Q: What is the starting design, and how does it sit on its target?

A: It is a 66-residue minibinder against bacterial phosphopantetheine adenylyltransferase, an enzyme of coenzyme A synthesis. All the structures and binding effects here are computed predictions, with no laboratory measurement behind them.

Q: The target sequence is: MKTKAIYPGSFDPITFGHLDLLKRSRKLFDDLTIAVVVNPHKKALFTIDERVKMIKQATKGYGDIKVDKFDGLLVSYAKKVKANVIIRGLRAIADFEYEFQMALVNRSLNNQLDMVYMMPSVEYTYLSSSIVREVSSLGGDVSKFVPPFIVDRLKEKLKNA

The binder starts as: MITEEEKDAIAKKAVDLGLEEIDKNPLVAAQLFEAAKELREQKTPEEIEEKAKEAEALIDRVLRSR

Structure prediction before any mutation:
Amino acid sequence: MKTKAIYPGSFDPITFGHLDLLKRSRKLFDDLTIAVVVNPHKKALFTIDERVKMIKQATKGYGDIKVDKFDGLLVSYAKKVKANVIIRGLRAIADFEYEFQMALVNRSLNNQLDMVYMMPSVEYTYLSSSIVREVSSLGGDVSKFVPPFIVDRLKEKLKNA
Amino acid sequence: MITEEEKDAIAKKAVDLGLEEIDKNPLVAAQLFEAAKELREQKTPEEIEEKAKEAEALIDRVLRSR
């Protein structure tokens, strides 16, 4: 049986923090899907199709990585695509208890599903899409947070916003 | 009472300082970016003043540590 891993998120936009985690995950899992969540209740900077396109471009050199989109519950999506592992980045200790409880619930609902948590690299500590959007909106240089083509996409999107 | 212009100026100062610190002190830079974001998310004058004081205190501590 081949282990299927999914890495879920909004990726609005994808960052070097995400790319670092994906590169390390690719070494652990041959069947890896980046799953972009559609959240109709949250106003994203980039459309779902824009985010999928940017992810495909940013991960070109990472081997055969699938990019998908989903709405609704992550557990339901994972069951639908028969995923064995959900990959998440580990946050501060306060979130660990919540993540542990959610992992227990998810496993009780799908005993073939497990959670893998990965520590961020020091240089990408606390790096998030929301920080990238905030820094960019204040005119800051985000070239250390995202690939150059995404810097351009951010400038275009915030110029027209 | 802090105006919207003063709020954004404090947030930008935090961002600019965070970008200066990013290579040497990524955790410090992260704190500065988060302070800017939290300040700009606030709506009430009381919350804005509280977060502005926190952001300015962080900026001052970082500048003194140089």

Which parts meet?

A: The binder's first two helices lie against the target between Glu123 and Phe145. Binder Val15, Leu19 and Phe33 cover a nonpolar patch formed by target Ile131, Val135, Leu138 and Phe145. Binder Asp23 forms a salt bridge with target Lys144, and binder Arg40 another with target Glu134. Throughout, residues numbered up to 66 are the binder's, and higher numbers are the target's.

Q: What happens with I22K, L27I and K37D together?

A: Ile22, on helix 1, touches Lys144 and Phe145. On helix 2, Leu27 meets Thr125 and Tyr126, and Lys37 meets Ser130 and Glu134. Computed binding goes down sharply, and the mutant has no reliable placement. Like charges may be responsible, with Lys22 near Lys144 and Asp37 near Glu134.

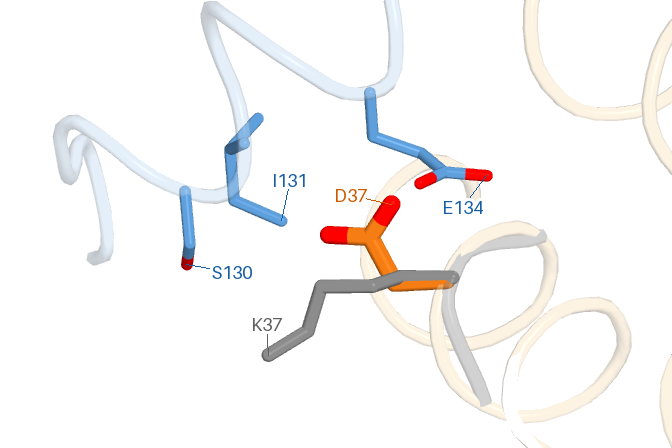
K37D near target Ser130, Ile131 and Glu134, overlaid on the earlier pose, with the old side chain gray, the new one orange and the target blue. These views use one predicted model apiece and draw its polar contacts as dashes; a bond that most other predictions lack is treated as absent in the text.

Q: And F33L, E34L and R40H, all on helix 2?

A: Phe33 rests against Ile131, Val135 and Phe145, Glu34 grazes Ile131, and Arg40 contacts Glu134, Ser137 and Leu138. The mutant underperforms in silico. Leu33 keeps the same partners and Leu34 adds Tyr126. His40 hydrogen-bonds to Glu134 but lacks the salt bridge and the bond to Ser137, which may outweigh the added nonpolar contact.

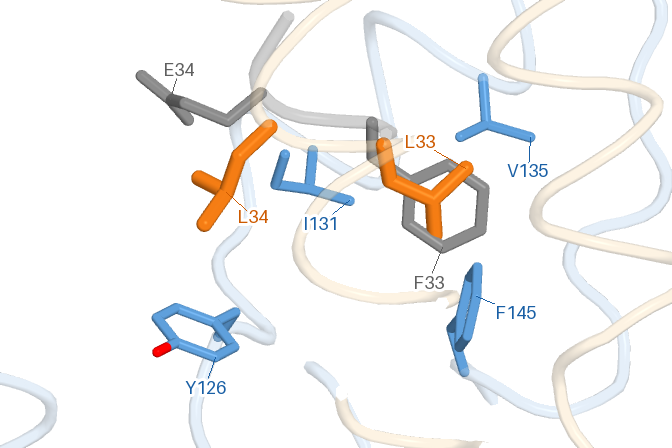
F33L and E34L with target Tyr126, Ile131, Val135 and Phe145.

Q: What about F33I alone?

A: It removes the ring that spans Ile131, Val135 and Phe145, and is predicted to impair binding. Ile33 retains the first two but falls short of Phe145, perhaps leaving a gap in this design. Leu27 also loses Thr125.

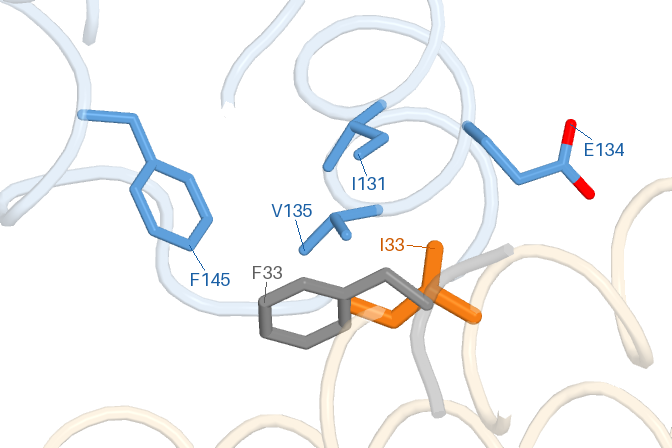
F33I with target Ile131, Glu134, Val135 and Phe145.

Q: How do E34D and A36G fare?

A: Both sit on helix 2, Glu34 brushing Ile131 and Ala36 brushing Glu134 and Leu138. The pair is predicted to bind worse. Contacts change little, apart from Gly36 missing Leu138. Aspartate and glycine both favor helices less than the residues they replace, a possible cause.

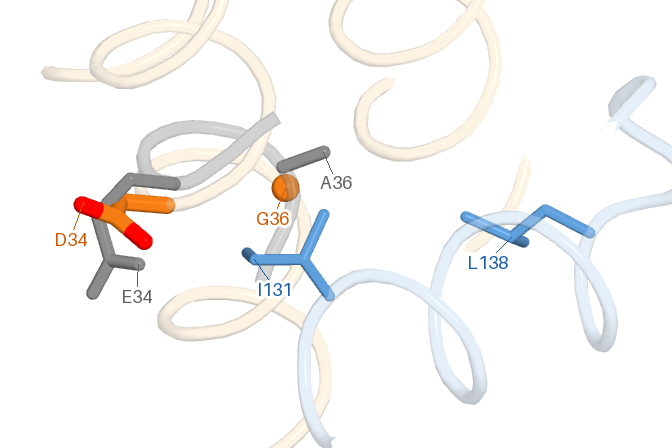
A36G and E34D with target Ile131 and Leu138.

Q: What does A36S do?

A: It adds a hydroxyl to the alanine lying just within reach of Glu134 and Leu138. This is predicted to improve binding, and the mutant becomes the working design. Ser36 sits against Glu134 and hydrogen-bonds to it, although Leu27 loses Thr125. A small donor probably suits this spot because it reaches the carboxylate without crowding it.

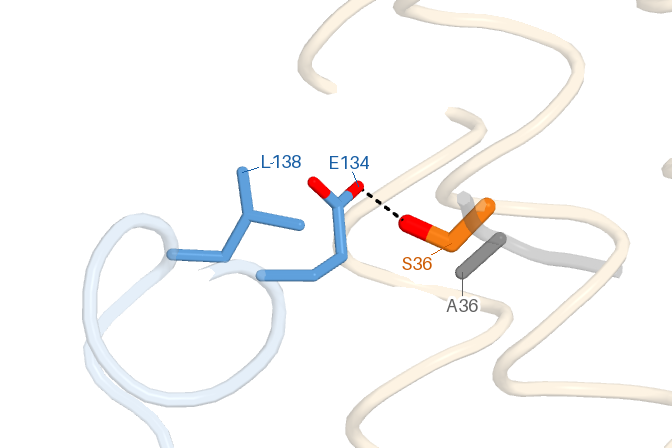
A36S with target Glu134 and Leu138.

Q: With Ser36 in place, what about A30R and R40F?

A: Ala30, on helix 2, lies against Tyr126, while Arg40 bonds to Glu134 and Ser137. Predicted binding is far worse, with no dependable model of the complex. Phenylalanine can make neither polar interaction, and arginine may be too large for position 30.

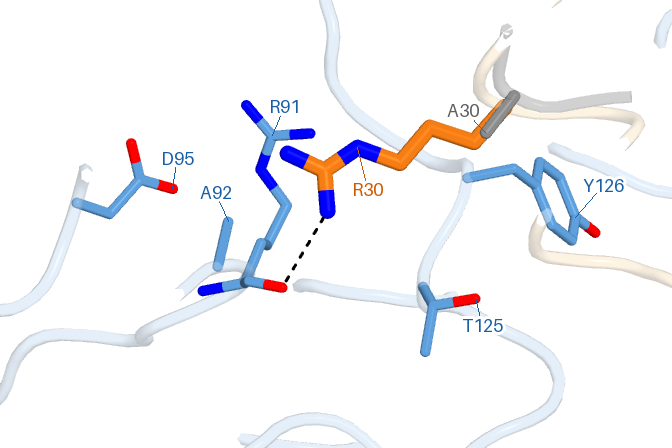
A30R with target Arg91, Ala92, Asp95, Thr125 and Tyr126.

Q: And V15I, I22L and A29G?

A: On helix 1, Val15 touches Val135 and Leu138, and Ile22 now touches just Phe145. Ala29, on helix 2, has no lasting target contact. Computed binding goes down. Ile15 and Leu22 keep the same partners, so the contacts offer no explanation, though glycine may loosen helix 2.

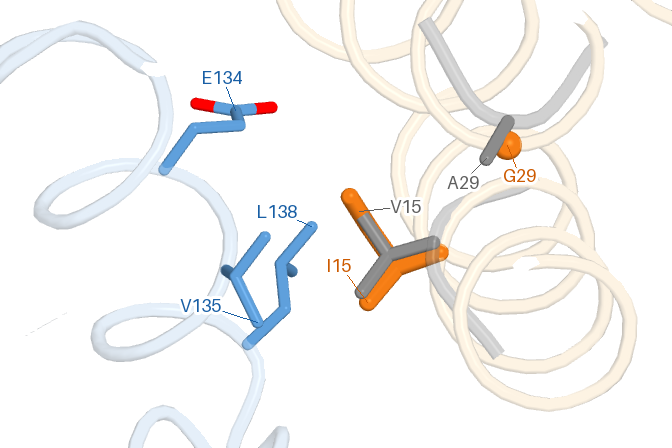
V15I and A29G with target Glu134, Val135 and Leu138.

Q: How does F33I behave alongside Ser36?

A: Phe33 still covers Ile131, Val135 and Phe145 in the working design. Replacing it is again predicted to be harmful. Ile33 picks up Glu134 but gives up Phe145, suggesting that coverage of that aromatic ring matters.

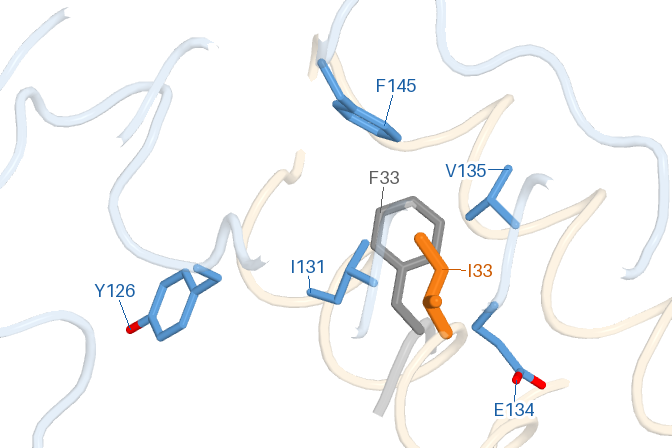
F33I with target Tyr126, Ile131, Glu134, Val135 and Phe145.

Q: What comes of I22W with E54Q?

A: Ile22 meets Phe145, while Glu54, on helix 3, has no regular partner on the target. The mutant outperforms in silico, and both substitutions enter the working design. Trp22 reaches Leu127 as well as Phe145, and binder Pro26 gains Tyr126. The broad indole ring is the likelier cause, since Gln54 stays out of contact, but neither substitution is tested alone.

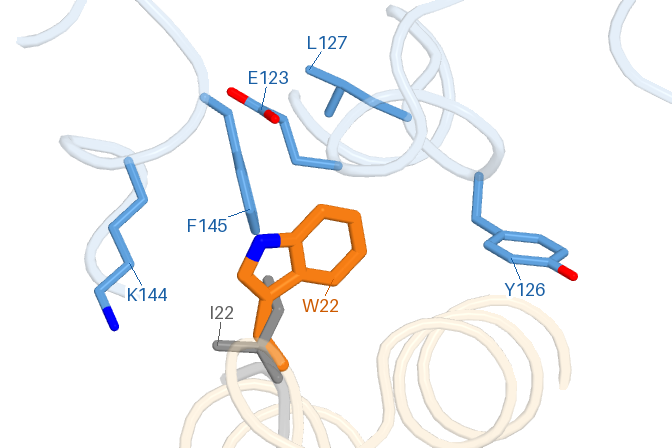
I22W with target Glu123, Tyr126, Leu127, Lys144 and Phe145.

Q: What about L19H, L27Y and R40E?

A: Leu19, on helix 1, contacts Val135, Gly140 and Phe145. Leu27 leans on Tyr126, and Arg40 pairs with Glu134. The combination is predicted to impair binding severely, and its position on the target is uncertain. Glu40 would face another negative charge, and His19 would bring polarity into a nonpolar patch.

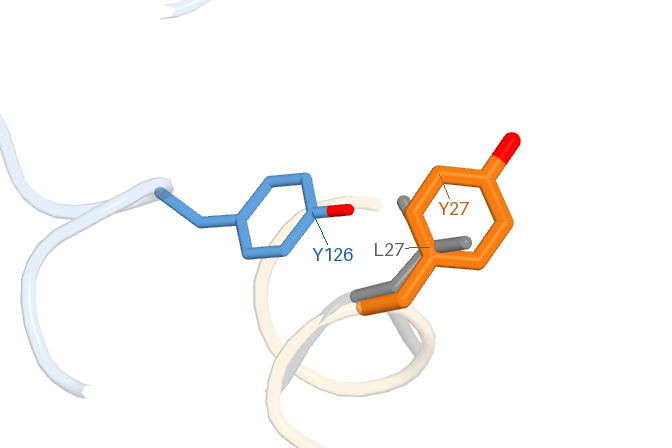
L27Y beside target Tyr126, overlaid on the earlier pose.

Q: And K12L by itself?

A: Lys12, on helix 1, only skims Leu138. The mutant is predicted to bind worse. Leu12 makes the same marginal contact, so the interface does not account for the difference.

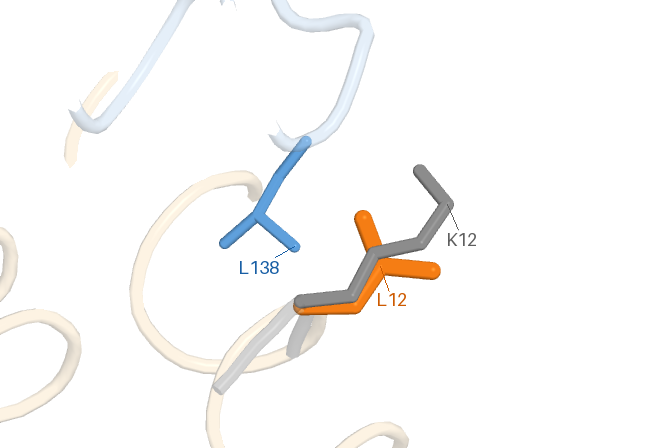
K12L beside target Leu138.

Q: What if K37Y is paired with R40F?

A: Lys37 hydrogen-bonds to Ser130 and has a backbone hydrogen bond with Glu134, while Arg40 engages Glu134, Ser137 and Leu138. Computed binding falls steeply, leaving no trustworthy arrangement of the two chains. Two aromatic rings probably cannot replace flexible, positive side chains around an acidic residue.

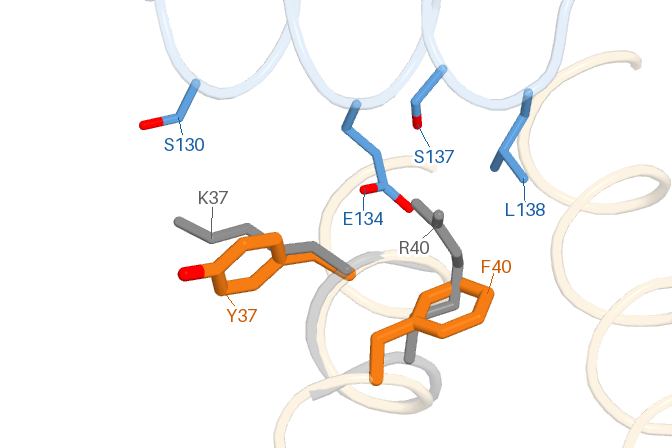
R40F and K37Y with target Ser130, Glu134, Ser137 and Leu138.

Q: How about A30K and K37P?

A: Ala30 adjoins Tyr126, and Lys37 bonds to Ser130 and Glu134. This mutant underperforms badly in silico and settles into no clear binding mode. Proline lacks a backbone amide hydrogen and probably distorts helix 2, while Lys30 may crowd the target.

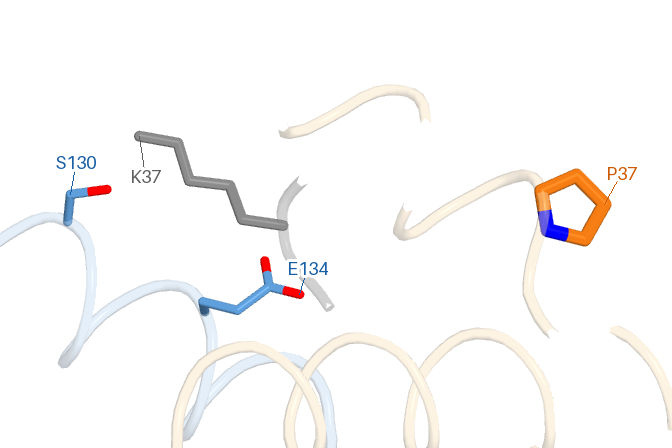
K37P near target Ser130 and Glu134, overlaid on the earlier pose.

Q: What follows from W22I, L27E and S36A?

A: Trp22 touches Leu127 and Phe145, Leu27 touches Tyr126, and Ser36 bonds to Glu134. The set is predicted to be very harmful. Glu27 still meets Tyr126, but Ile22 loses Leu127 and Ala36 loses the hydrogen bond. Pro26's contact with Tyr126 and Lys37's backbone bond also disappear. Undoing two earlier gains plausibly explains much of this, leaving Glu27's share unknown.

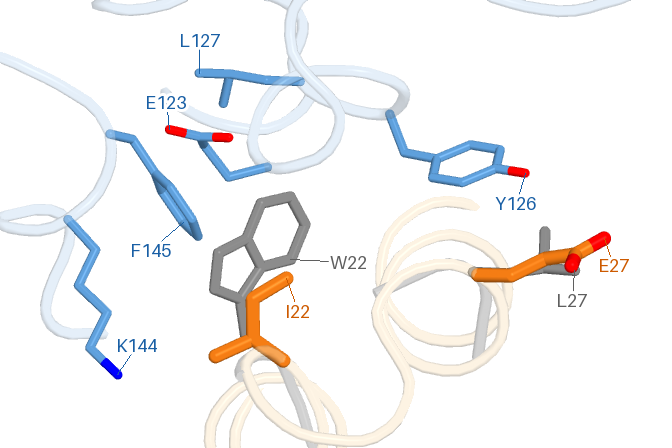
W22I and L27E with target Glu123, Tyr126, Leu127, Lys144 and Phe145.

Q: And A11G, K12I and L27W?

A: Ala11 and Lys12, on helix 1, both graze Leu138, and Leu27 rests on Tyr126. The mutant is predicted to bind much worse. Ile12 actually makes firmer contact with Leu138, Gly11 still grazes it, and Trp27 keeps Tyr126. With no partner lost, a weakened helix or an awkwardly large Trp27 is only a guess.

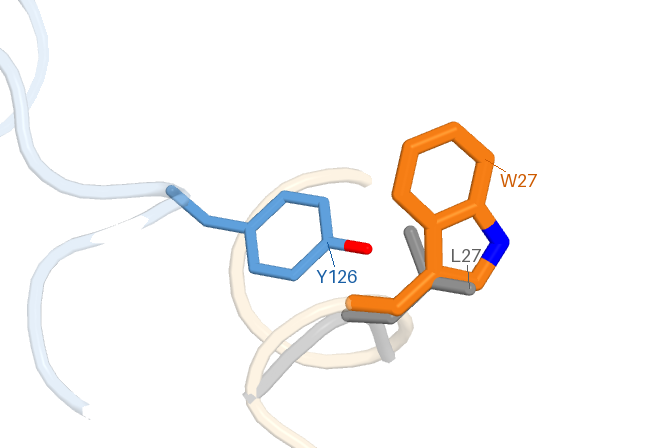
L27W beside target Tyr126.

Q: What about K12L combined with W22L?

A: Lys12 lies at the edge of Leu138, and Trp22 bridges Leu127 and Phe145. Computed binding goes down a long way. Leu12 remains peripheral, Leu22 touches Lys144 and Phe145 but not Leu127, and Leu19 loses Phe145. K12L alone costs less, which suggests that the large ring at position 22 matters.

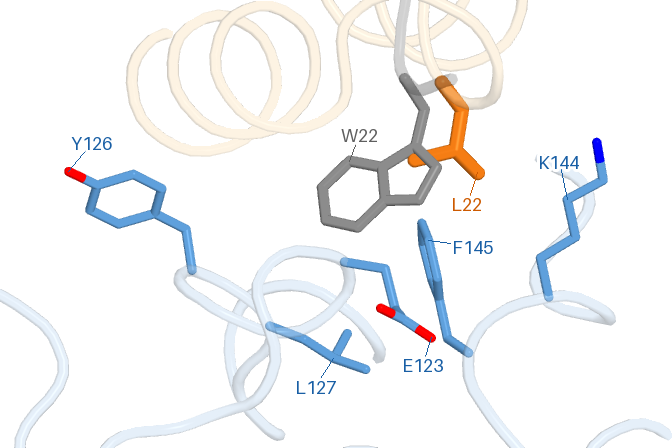
W22L with target Glu123, Tyr126, Leu127, Lys144 and Phe145.

Q: How do E4K, K7R and F33I do together?

A: Glu4 and Lys7, early in helix 1, have no persistent target contact, and Phe33 covers Ile131, Val135 and Phe145. This mutant is predicted to bind better, so all three join the working design. Ile33 touches Ile131, Glu134 and Val135, Trp22 gains Ile131, and Ala30 loses Tyr126.

Q: Why might F33I behave differently here?

A: Its earlier appearances are alongside Ile22. Trp22 may now cover Phe145 well enough, and use the room that the smaller residue leaves near Ile131. Lys4 and Arg7 make no stable contacts but could contribute through charge or helix stability, so F33I cannot take sole credit.

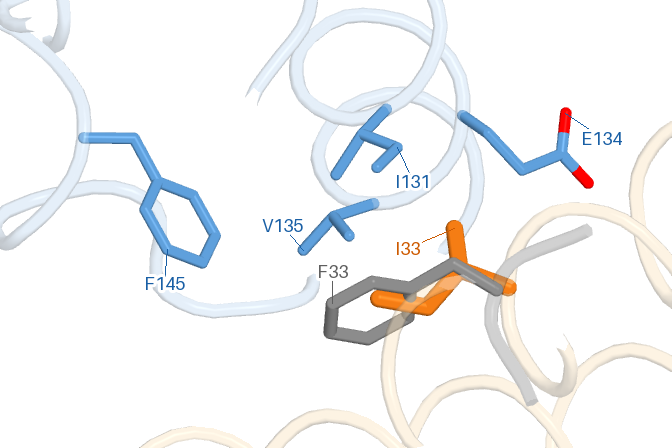
F33I with target Ile131, Glu134, Val135 and Phe145.

Q: What does K51L do?

A: Lys51 is on helix 3, away from the interface. The substitution is predicted to impair binding. Leu51 does not engage the target either, so the contacts leave this unexplained.

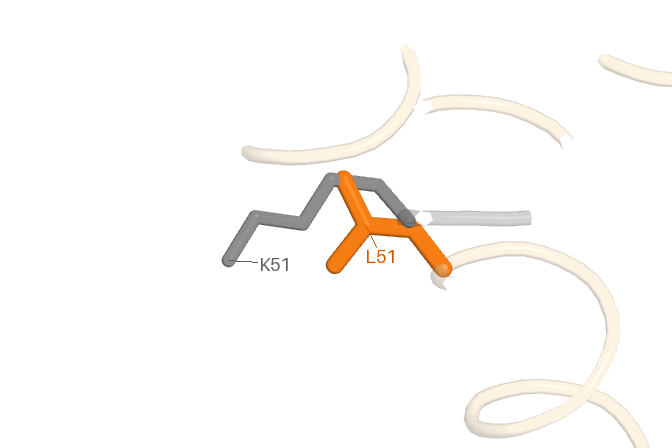
K51L, with no target residue close enough to be drawn.

Q: And L27N, I33G and R64K?

A: Leu27 meets Tyr126, Ile33 meets Ile131, Glu134 and Val135, and Arg64, on helix 3, has no consistent partner. The mutant underperforms by a wide margin in silico. Asn27 keeps Tyr126, Ala30 regains it and Lys64 stays clear of the target. Gly33 merely brushes Glu134, and Trp22 loses Ile131. Removing the side chain at 33 probably hollows out the interface.

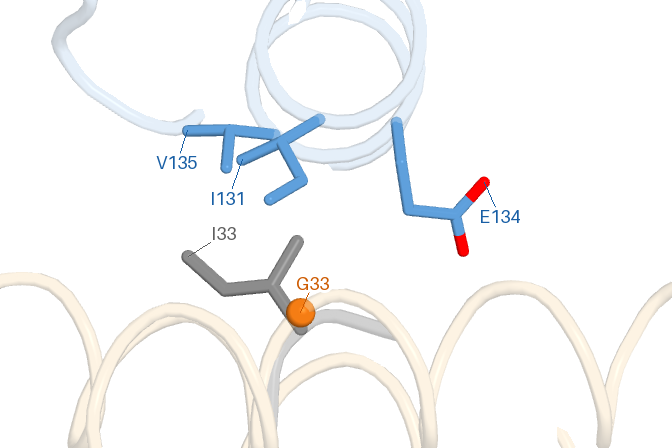
I33G with target Ile131, Glu134 and Val135.

Q: Which design is best overall?

A: The one carrying E4K, K7R, I22W, F33I, A36S and E54Q. It is predicted to bind far better than the start, with a confidently modelled interface. Its sequence is: MITKEERDAIAKKAVDLGLEEWDKNPLVAAQLIEASKELREQKTPEEIEEKAKQAEALIDRVLRSR

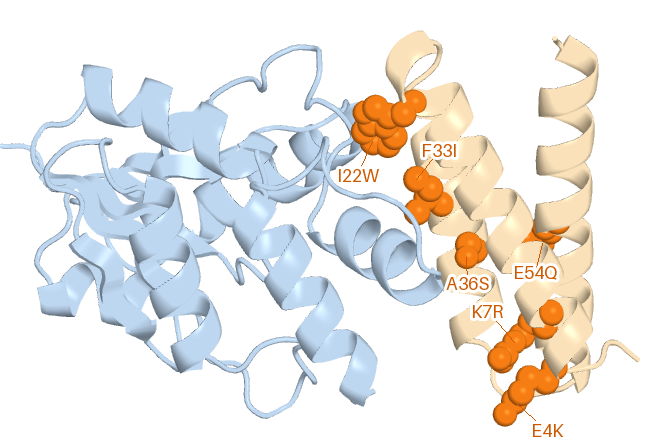
The whole final complex, with the target pale blue, the binder pale orange and side chains that differ from the start as orange spheres.

Q: What does this target want from a binder?

A: The predictions favor a well-covered nonpolar patch with polar partners at its edges. Val15 and Leu19 cover Val135 and its neighbors. A large aromatic suits position 22, where tryptophan in the final model reaches Tyr126, Leu127, Ile131, Lys144 and Phe145. Position 33 needs nonpolar bulk, with phenylalanine preferred alongside Ile22 and isoleucine fitting the final design with Trp22. Pro26 and Leu27 rest against Tyr126.

On the polar side, they favor surrounding Glu134 with a small hydrogen-bond donor at 36 and positive residues at 37 and 40, while Asp23 stays paired with Lys144. They disfavor acidic or aromatic residues at 37 and 40, long positive side chains at 30, a smaller residue at 22, and new glycines or prolines within the helices, though these warnings come from combined substitutions. Swapping lysine for leucine at 12 or 51, on or beyond the rim of the interface, also lowers computed binding.